Interviewer: The target is an EthD domain-containing protein, and the site mixes greasy helix and strand side chains with polar groups that water competes for. How does a nanobody meet both?

The target: MIKVSVMYPNAQGVSFDHDYYKTTHMPLVKSKMGNALHHYTVDKGLAGGAGDAPAFVAMGHLLVDSVEAFQAAFGPHAKEIMADIPNYTNASPVIVISEVTVEKG

The starting nanobody: ELQLVESGGGLVQAGGSLTVSCAASGRDLSQYKTGWSRQAPGKERELVAVINLFMQTKYADTVKGRFTISRDNAKNTLYLQMNSLKPEDTAMYYCAASSRLTLDFDYWGQGTQVTVSG

Designer: Its CDR1 lies against a helical stretch, while CDR2 and CDR3 span helix and strand residues. All structures and outcomes here are model predictions, and experiments might disagree. Numbering runs sequentially along each chain, without an antibody scheme.

Interviewer: Binder Q31, in CDR1, touches target Q71 and A72, with a backbone hydrogen bond to the former. Is the Q31→V variant going to bind worse?

Designer: No, about equally in the prediction, so the start remains the running best. Valine loses target A72 but keeps the hydrogen bond, which presumably needs no glutamine side chain.

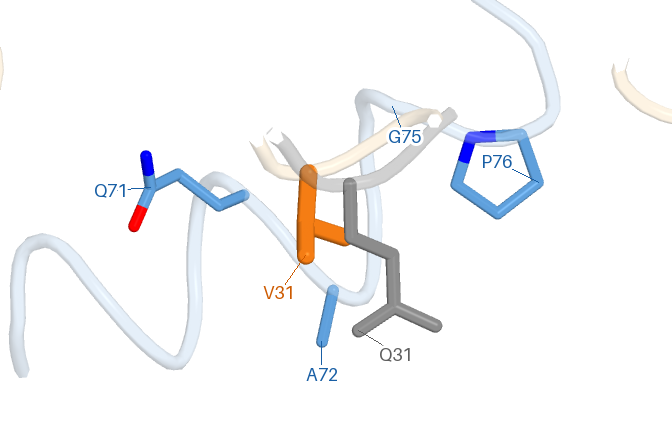
Q31→V near target Q71, A72, G75 and P76, with the old side chain gray, the new one orange and target residues blue. Dashes in these pictures mark polar contacts in a single prediction; the text goes by what most predictions agree on, which may be fewer bonds.

Interviewer: Binder R100, in CDR3, has no lasting target contact. Does R100→K make the binder stickier?

Designer: Yes, it is predicted to be stickier and becomes the running best. Lysine makes no lasting contact either, so the contacts don't explain the gain.

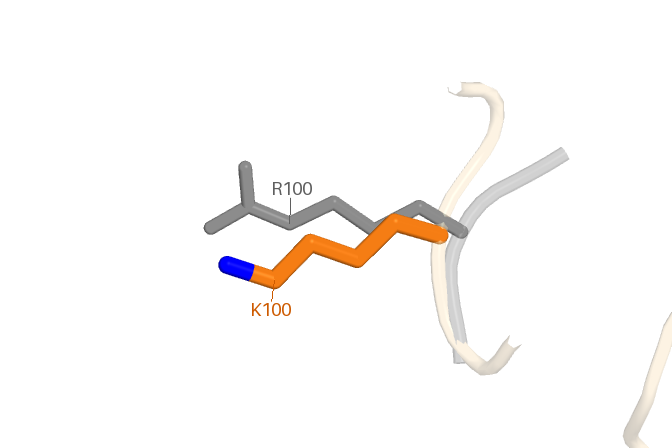
R100→K, with no target residue near enough to draw.

Interviewer: In CDR1, S30 grazes target G75 and P76, while K33 has no regular target partner. With S30→D and K33→G, would the complex be more or less stable?

Designer: About equally stable, as modelled, so neither is kept. Aspartate rests more fully against those residues, to no evident benefit, and glycine adds no contact.

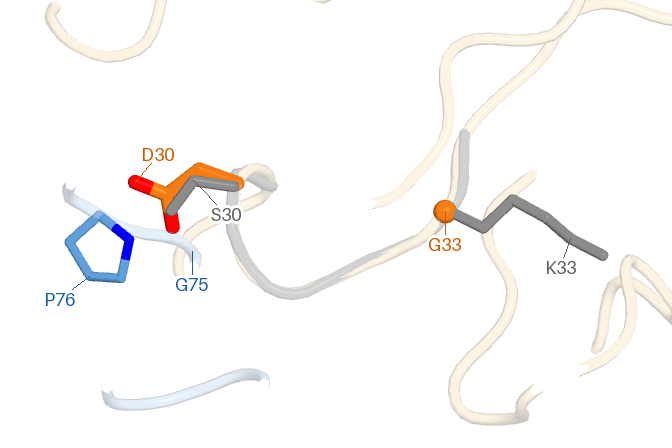
S30→D and K33→G, with target G75 and P76.

Interviewer: In CDR2, F54 nestles among target V4, F70, F74, M82, I95 and I97, and binder Q56 hydrogen-bonds to the backbone of target P93. Does F54→N with Q56→F improve or worsen binding?

Designer: It greatly worsens predicted binding, leaving no reliable pose. Asparagine probably fills that hydrophobic pocket poorly, and phenylalanine's side chain cannot donate a hydrogen bond, but their effects aren't separated.

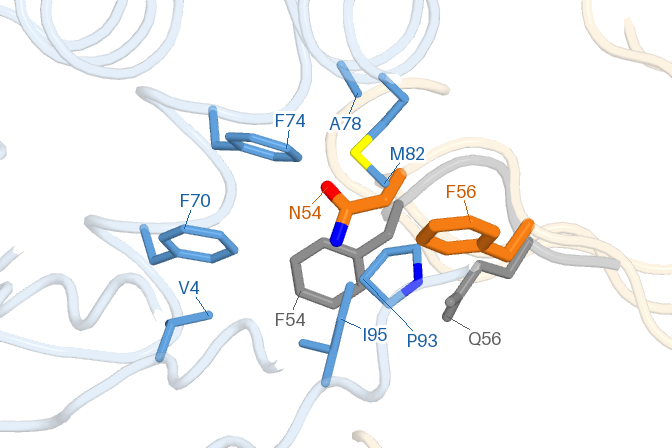
F54→N and Q56→F laid onto the earlier pose, with target residues including F70, F74, M82 and P93.

Interviewer: Binder L53 touches target F70 and Q71, beside the pocket holding binder F54. Do L53→R and F54→Y disrupt association?

Designer: Yes, severely, in the prediction, and the binder's placement becomes uncertain. Burying either a charge or a hydroxyl against this greasy surface could be costly.

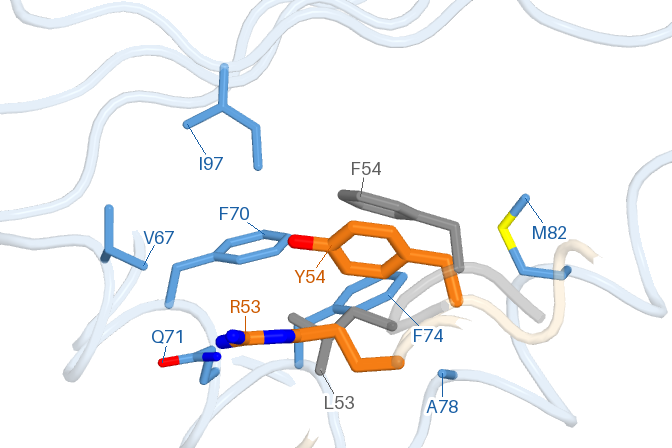
L53→R and F54→Y laid onto the earlier pose, with target residues including F70, Q71, F74 and M82.

Interviewer: Take Q31→M, Q56→Y, S98→K and L101→T. The two glutamines hydrogen-bond to target Q71 and P93; in CDR3, S98 brushes target Q71 and L101 meets target V67 and I97. Claim: this variant and the running best bind about equally. True or false?

Designer: False; it is expected to bind far worse. There is no dependable pose to inspect, and no single replacement can be blamed.

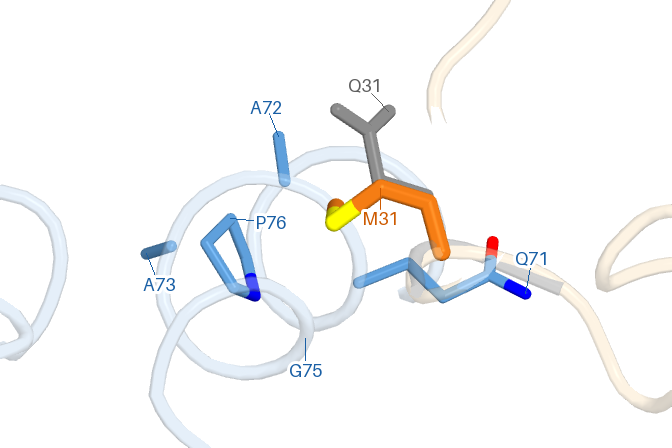
Q31→M laid onto the earlier pose, near target Q71, A72, A73, G75 and P76.

Interviewer: Binder Q31 bonds to target Q71 and leans on target A72. Is a variant with only Q31→F going to bind worse?

Designer: Yes, it is predicted to bind worse, and its contacts are uncertain. Since valine is tolerated, the ring's bulk seems a likelier problem than losing the amide.

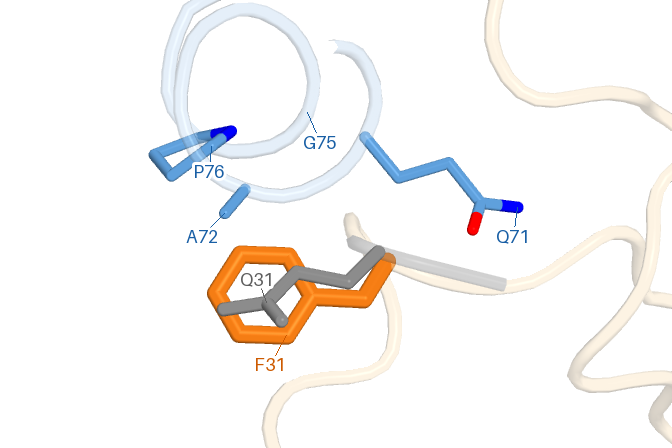
Q31→F near target Q71, A72, G75 and P76.

Interviewer: Binder M55, in CDR2, touches target A78 and K79. Binder S98 skims target Q71, while T102 and L103 in CDR3 lack steady partners. Do M55→E, S98→D, T102→N and L103→G make it stickier?

Designer: Yes, stickier by prediction, and all four join the running best. E55 keeps methionine's contacts, adds target M82 and forms a salt bridge with target K79. The other three make no persistent contact. Binder framework residue R71 gains a backbone hydrogen bond to target K79, and binder L101 trades target I97 for Q71. Charge pairing is a plausible reason, though this variant doesn't isolate it.

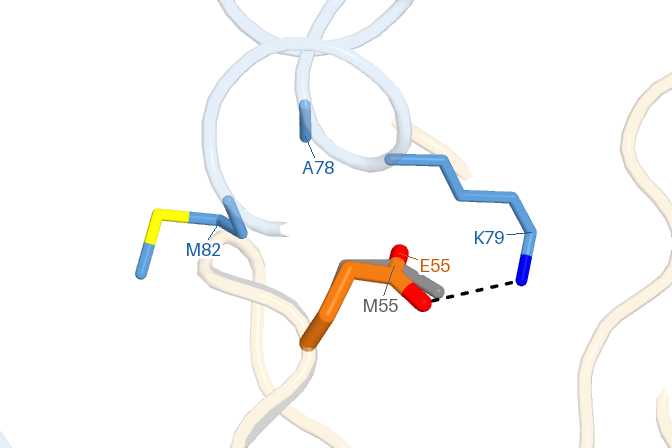
M55→E with target A78, K79 and M82.

Interviewer: Binder F54 occupies its pocket, and binder L101 now meets target V67 and Q71. With F54→Y and L101→E, would the complex be more or less stable?

Designer: Much less stable, as computed, with no trustworthy arrangement. Both bring polar groups toward hydrophobic surface, which may be the cost. Tyrosine again comes with another replacement, so its own share is unknown.

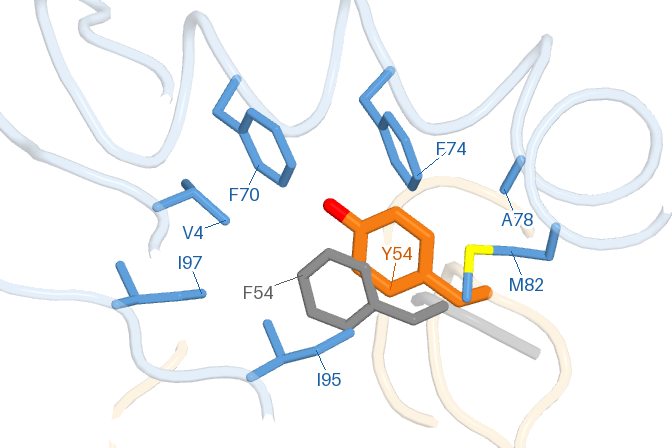
F54→Y laid onto the earlier pose, amid target residues including V4, F70, F74 and I95.

Interviewer: Does F54→I alone, in that same pocket, improve or worsen binding?

Designer: It sharply worsens predicted binding, and no clear pose emerges. Being hydrophobic is apparently insufficient: a shorter, branched side chain probably cannot fill the space as the flat ring does.

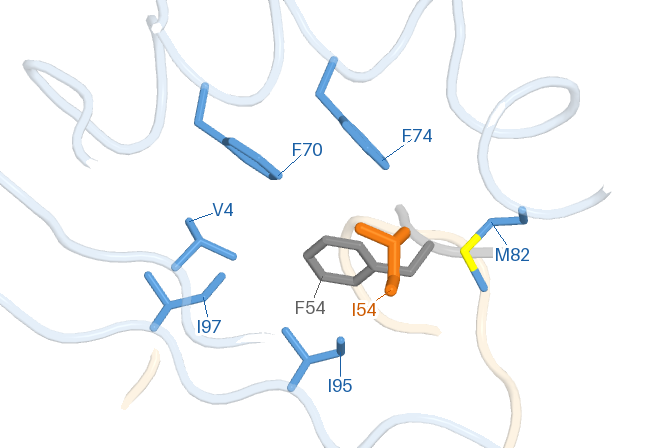
F54→I amid target V4, F70, F74, M82, I95 and I97.

Interviewer: Binder Q31 bonds to target Q71, and binder L53 now lies against target F70, Q71 and F74. Do Q31→Y and L53→Y disrupt association?

Designer: Yes, modelled association is badly disrupted, without a credible bound position. The rings may crowd the target's helical surface.

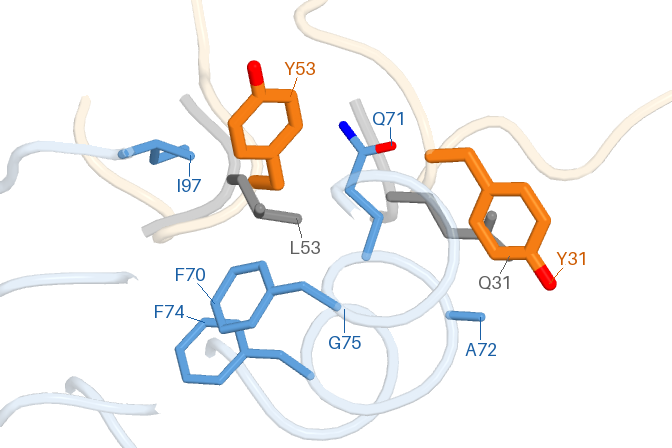
Q31→Y and L53→Y, with target residues including F70, Q71, A72 and F74.

Interviewer: Binder L53 has those same neighbours, and binder L101 touches target V67 and Q71. Claim: L53→F with L101→V binds about as well as the running best. True or false?

Designer: False; predicted binding is worse. F53 loses target F74, and V101 touches target V67 and I97. Binder S30 also loses its packing on target G75, and binder E55 its salt bridge, suggesting a shift across the interface.

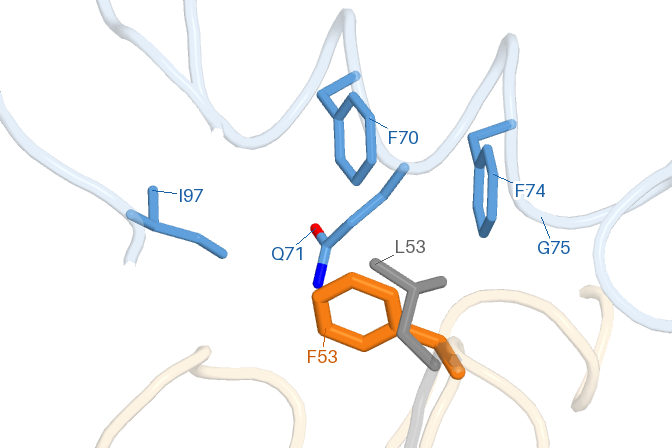
L53→F near target F70, Q71, F74, G75 and I97.

Interviewer: Binder Q31 and L53 both touch target Q71. Is the variant combining Q31→F and L53→F going to bind worse?

Designer: Yes, far worse in the prediction, with its pose unresolved. The drop exceeds that for Q31→F alone, which fits added crowding, although the running best has changed in between.

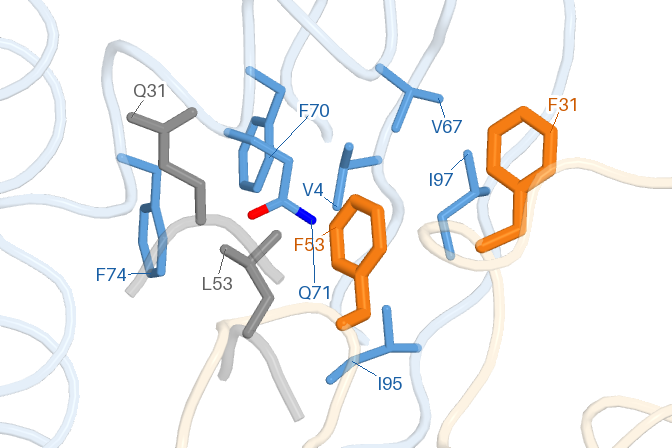
Q31→F and L53→F, with target residues including V67, F70, Q71 and F74.

Interviewer: Binder S30 now touches target G75 and hydrogen-bonds to its backbone. Does S30→D make the binder stickier?

Designer: No, about equally sticky as modelled, so it isn't kept. Aspartate retains the contact but loses the hydrogen bond, suggesting that bond is dispensable.

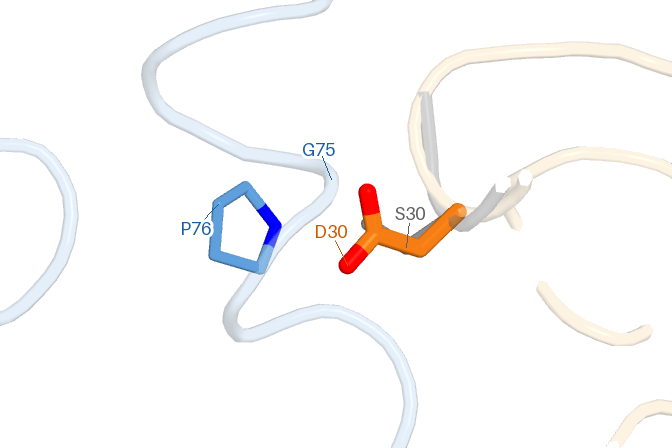
S30→D beside target G75 and P76.

Interviewer: Binder S30 still sits on target G75, and binder K33 has no steady contact. If S30→D and K33→G went into this running best, would the complex be more or less stable?

Designer: More stable, by prediction, and both carry forward. D30 touches target G75, G33 makes no lasting contact, and binder L101 regains target I97. Since S30→D alone is neutral, glycine seems to matter, alone or with aspartate, perhaps by letting the loops resettle. The same pair is neutral in the earlier design, so the surrounding sequence appears to count.

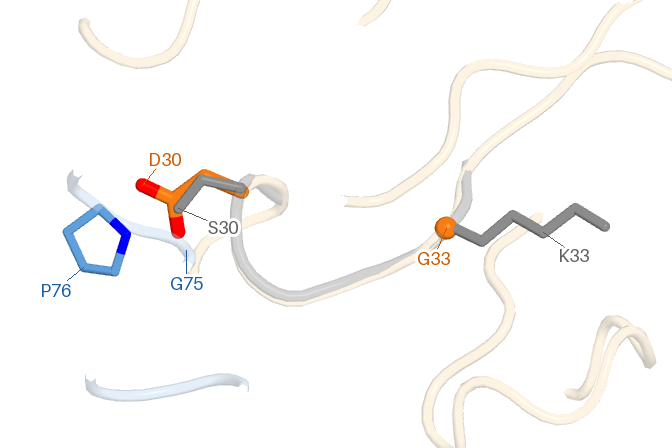
S30→D and K33→G, with target G75 and P76.

Interviewer: Neither D28 nor T34, in CDR1, holds a target contact. Does D28→P with T34→M improve or worsen binding?

Designer: It improves predicted binding, and both enter the running best. Neither new residue engages the target steadily, so contacts offer no explanation. Proline might stiffen the loop, but that is conjecture.

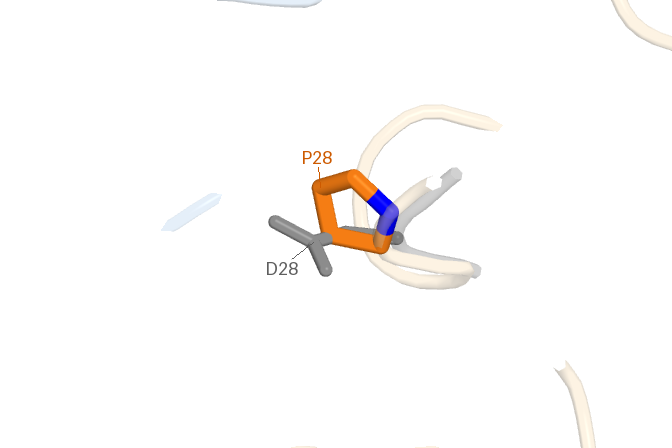
D28→P, with no target residue near enough to draw.

Interviewer: Which design is best overall?

Designer: That variant, which has a confidently modelled interface and is predicted to bind far better than the start. It carries D28→P, S30→D, K33→G, T34→M, M55→E, S98→D, R100→K, T102→N and L103→G.

Its sequence: ELQLVESGGGLVQAGGSLTVSCAASGRPLDQYGMGWSRQAPGKERELVAVINLFEQTKYADTVKGRFTISRDNAKNTLYLQMNSLKPEDTAMYYCAADSKLNGDFDYWGQGTQVTVSG

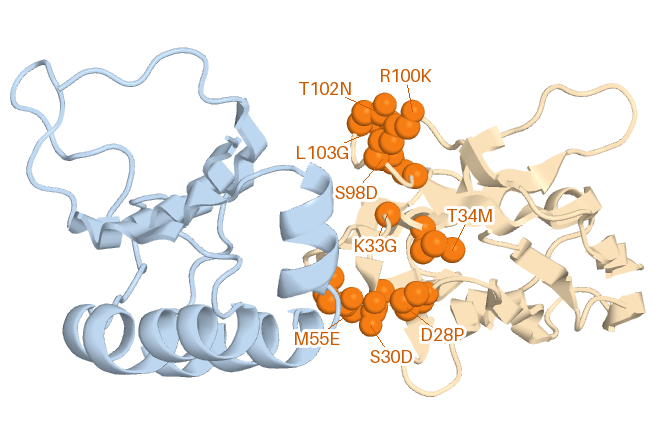
The whole final complex, target pale blue and binder pale orange, with side chains that differ from the start as orange spheres.

Interviewer: What does this target want from a binder?

Designer: The predictions favor a closely fitted hydrophobic centre: phenylalanine at binder position 54 in the pocket, leucine at 53 against target F70, Q71 and F74, and leucine at 101 against target V67, Q71 and I97. The evidence for both leucines comes from combined replacements.

Around that centre they favor polar partners. Binder E55 pairs with target K79, which binder R71 also hydrogen-bonds to. Binder Q56 reaches the backbone of target P93, and binder Q31 and S99 make backbone hydrogen bonds to target Q71. Loop positions outside the contact surface are worth varying too.

The predictions argue against giving up phenylalanine at 54, even for isoleucine, and against aromatic rings at 31. Less certainly, they disfavor bulky replacements at 53 and polar ones at 101.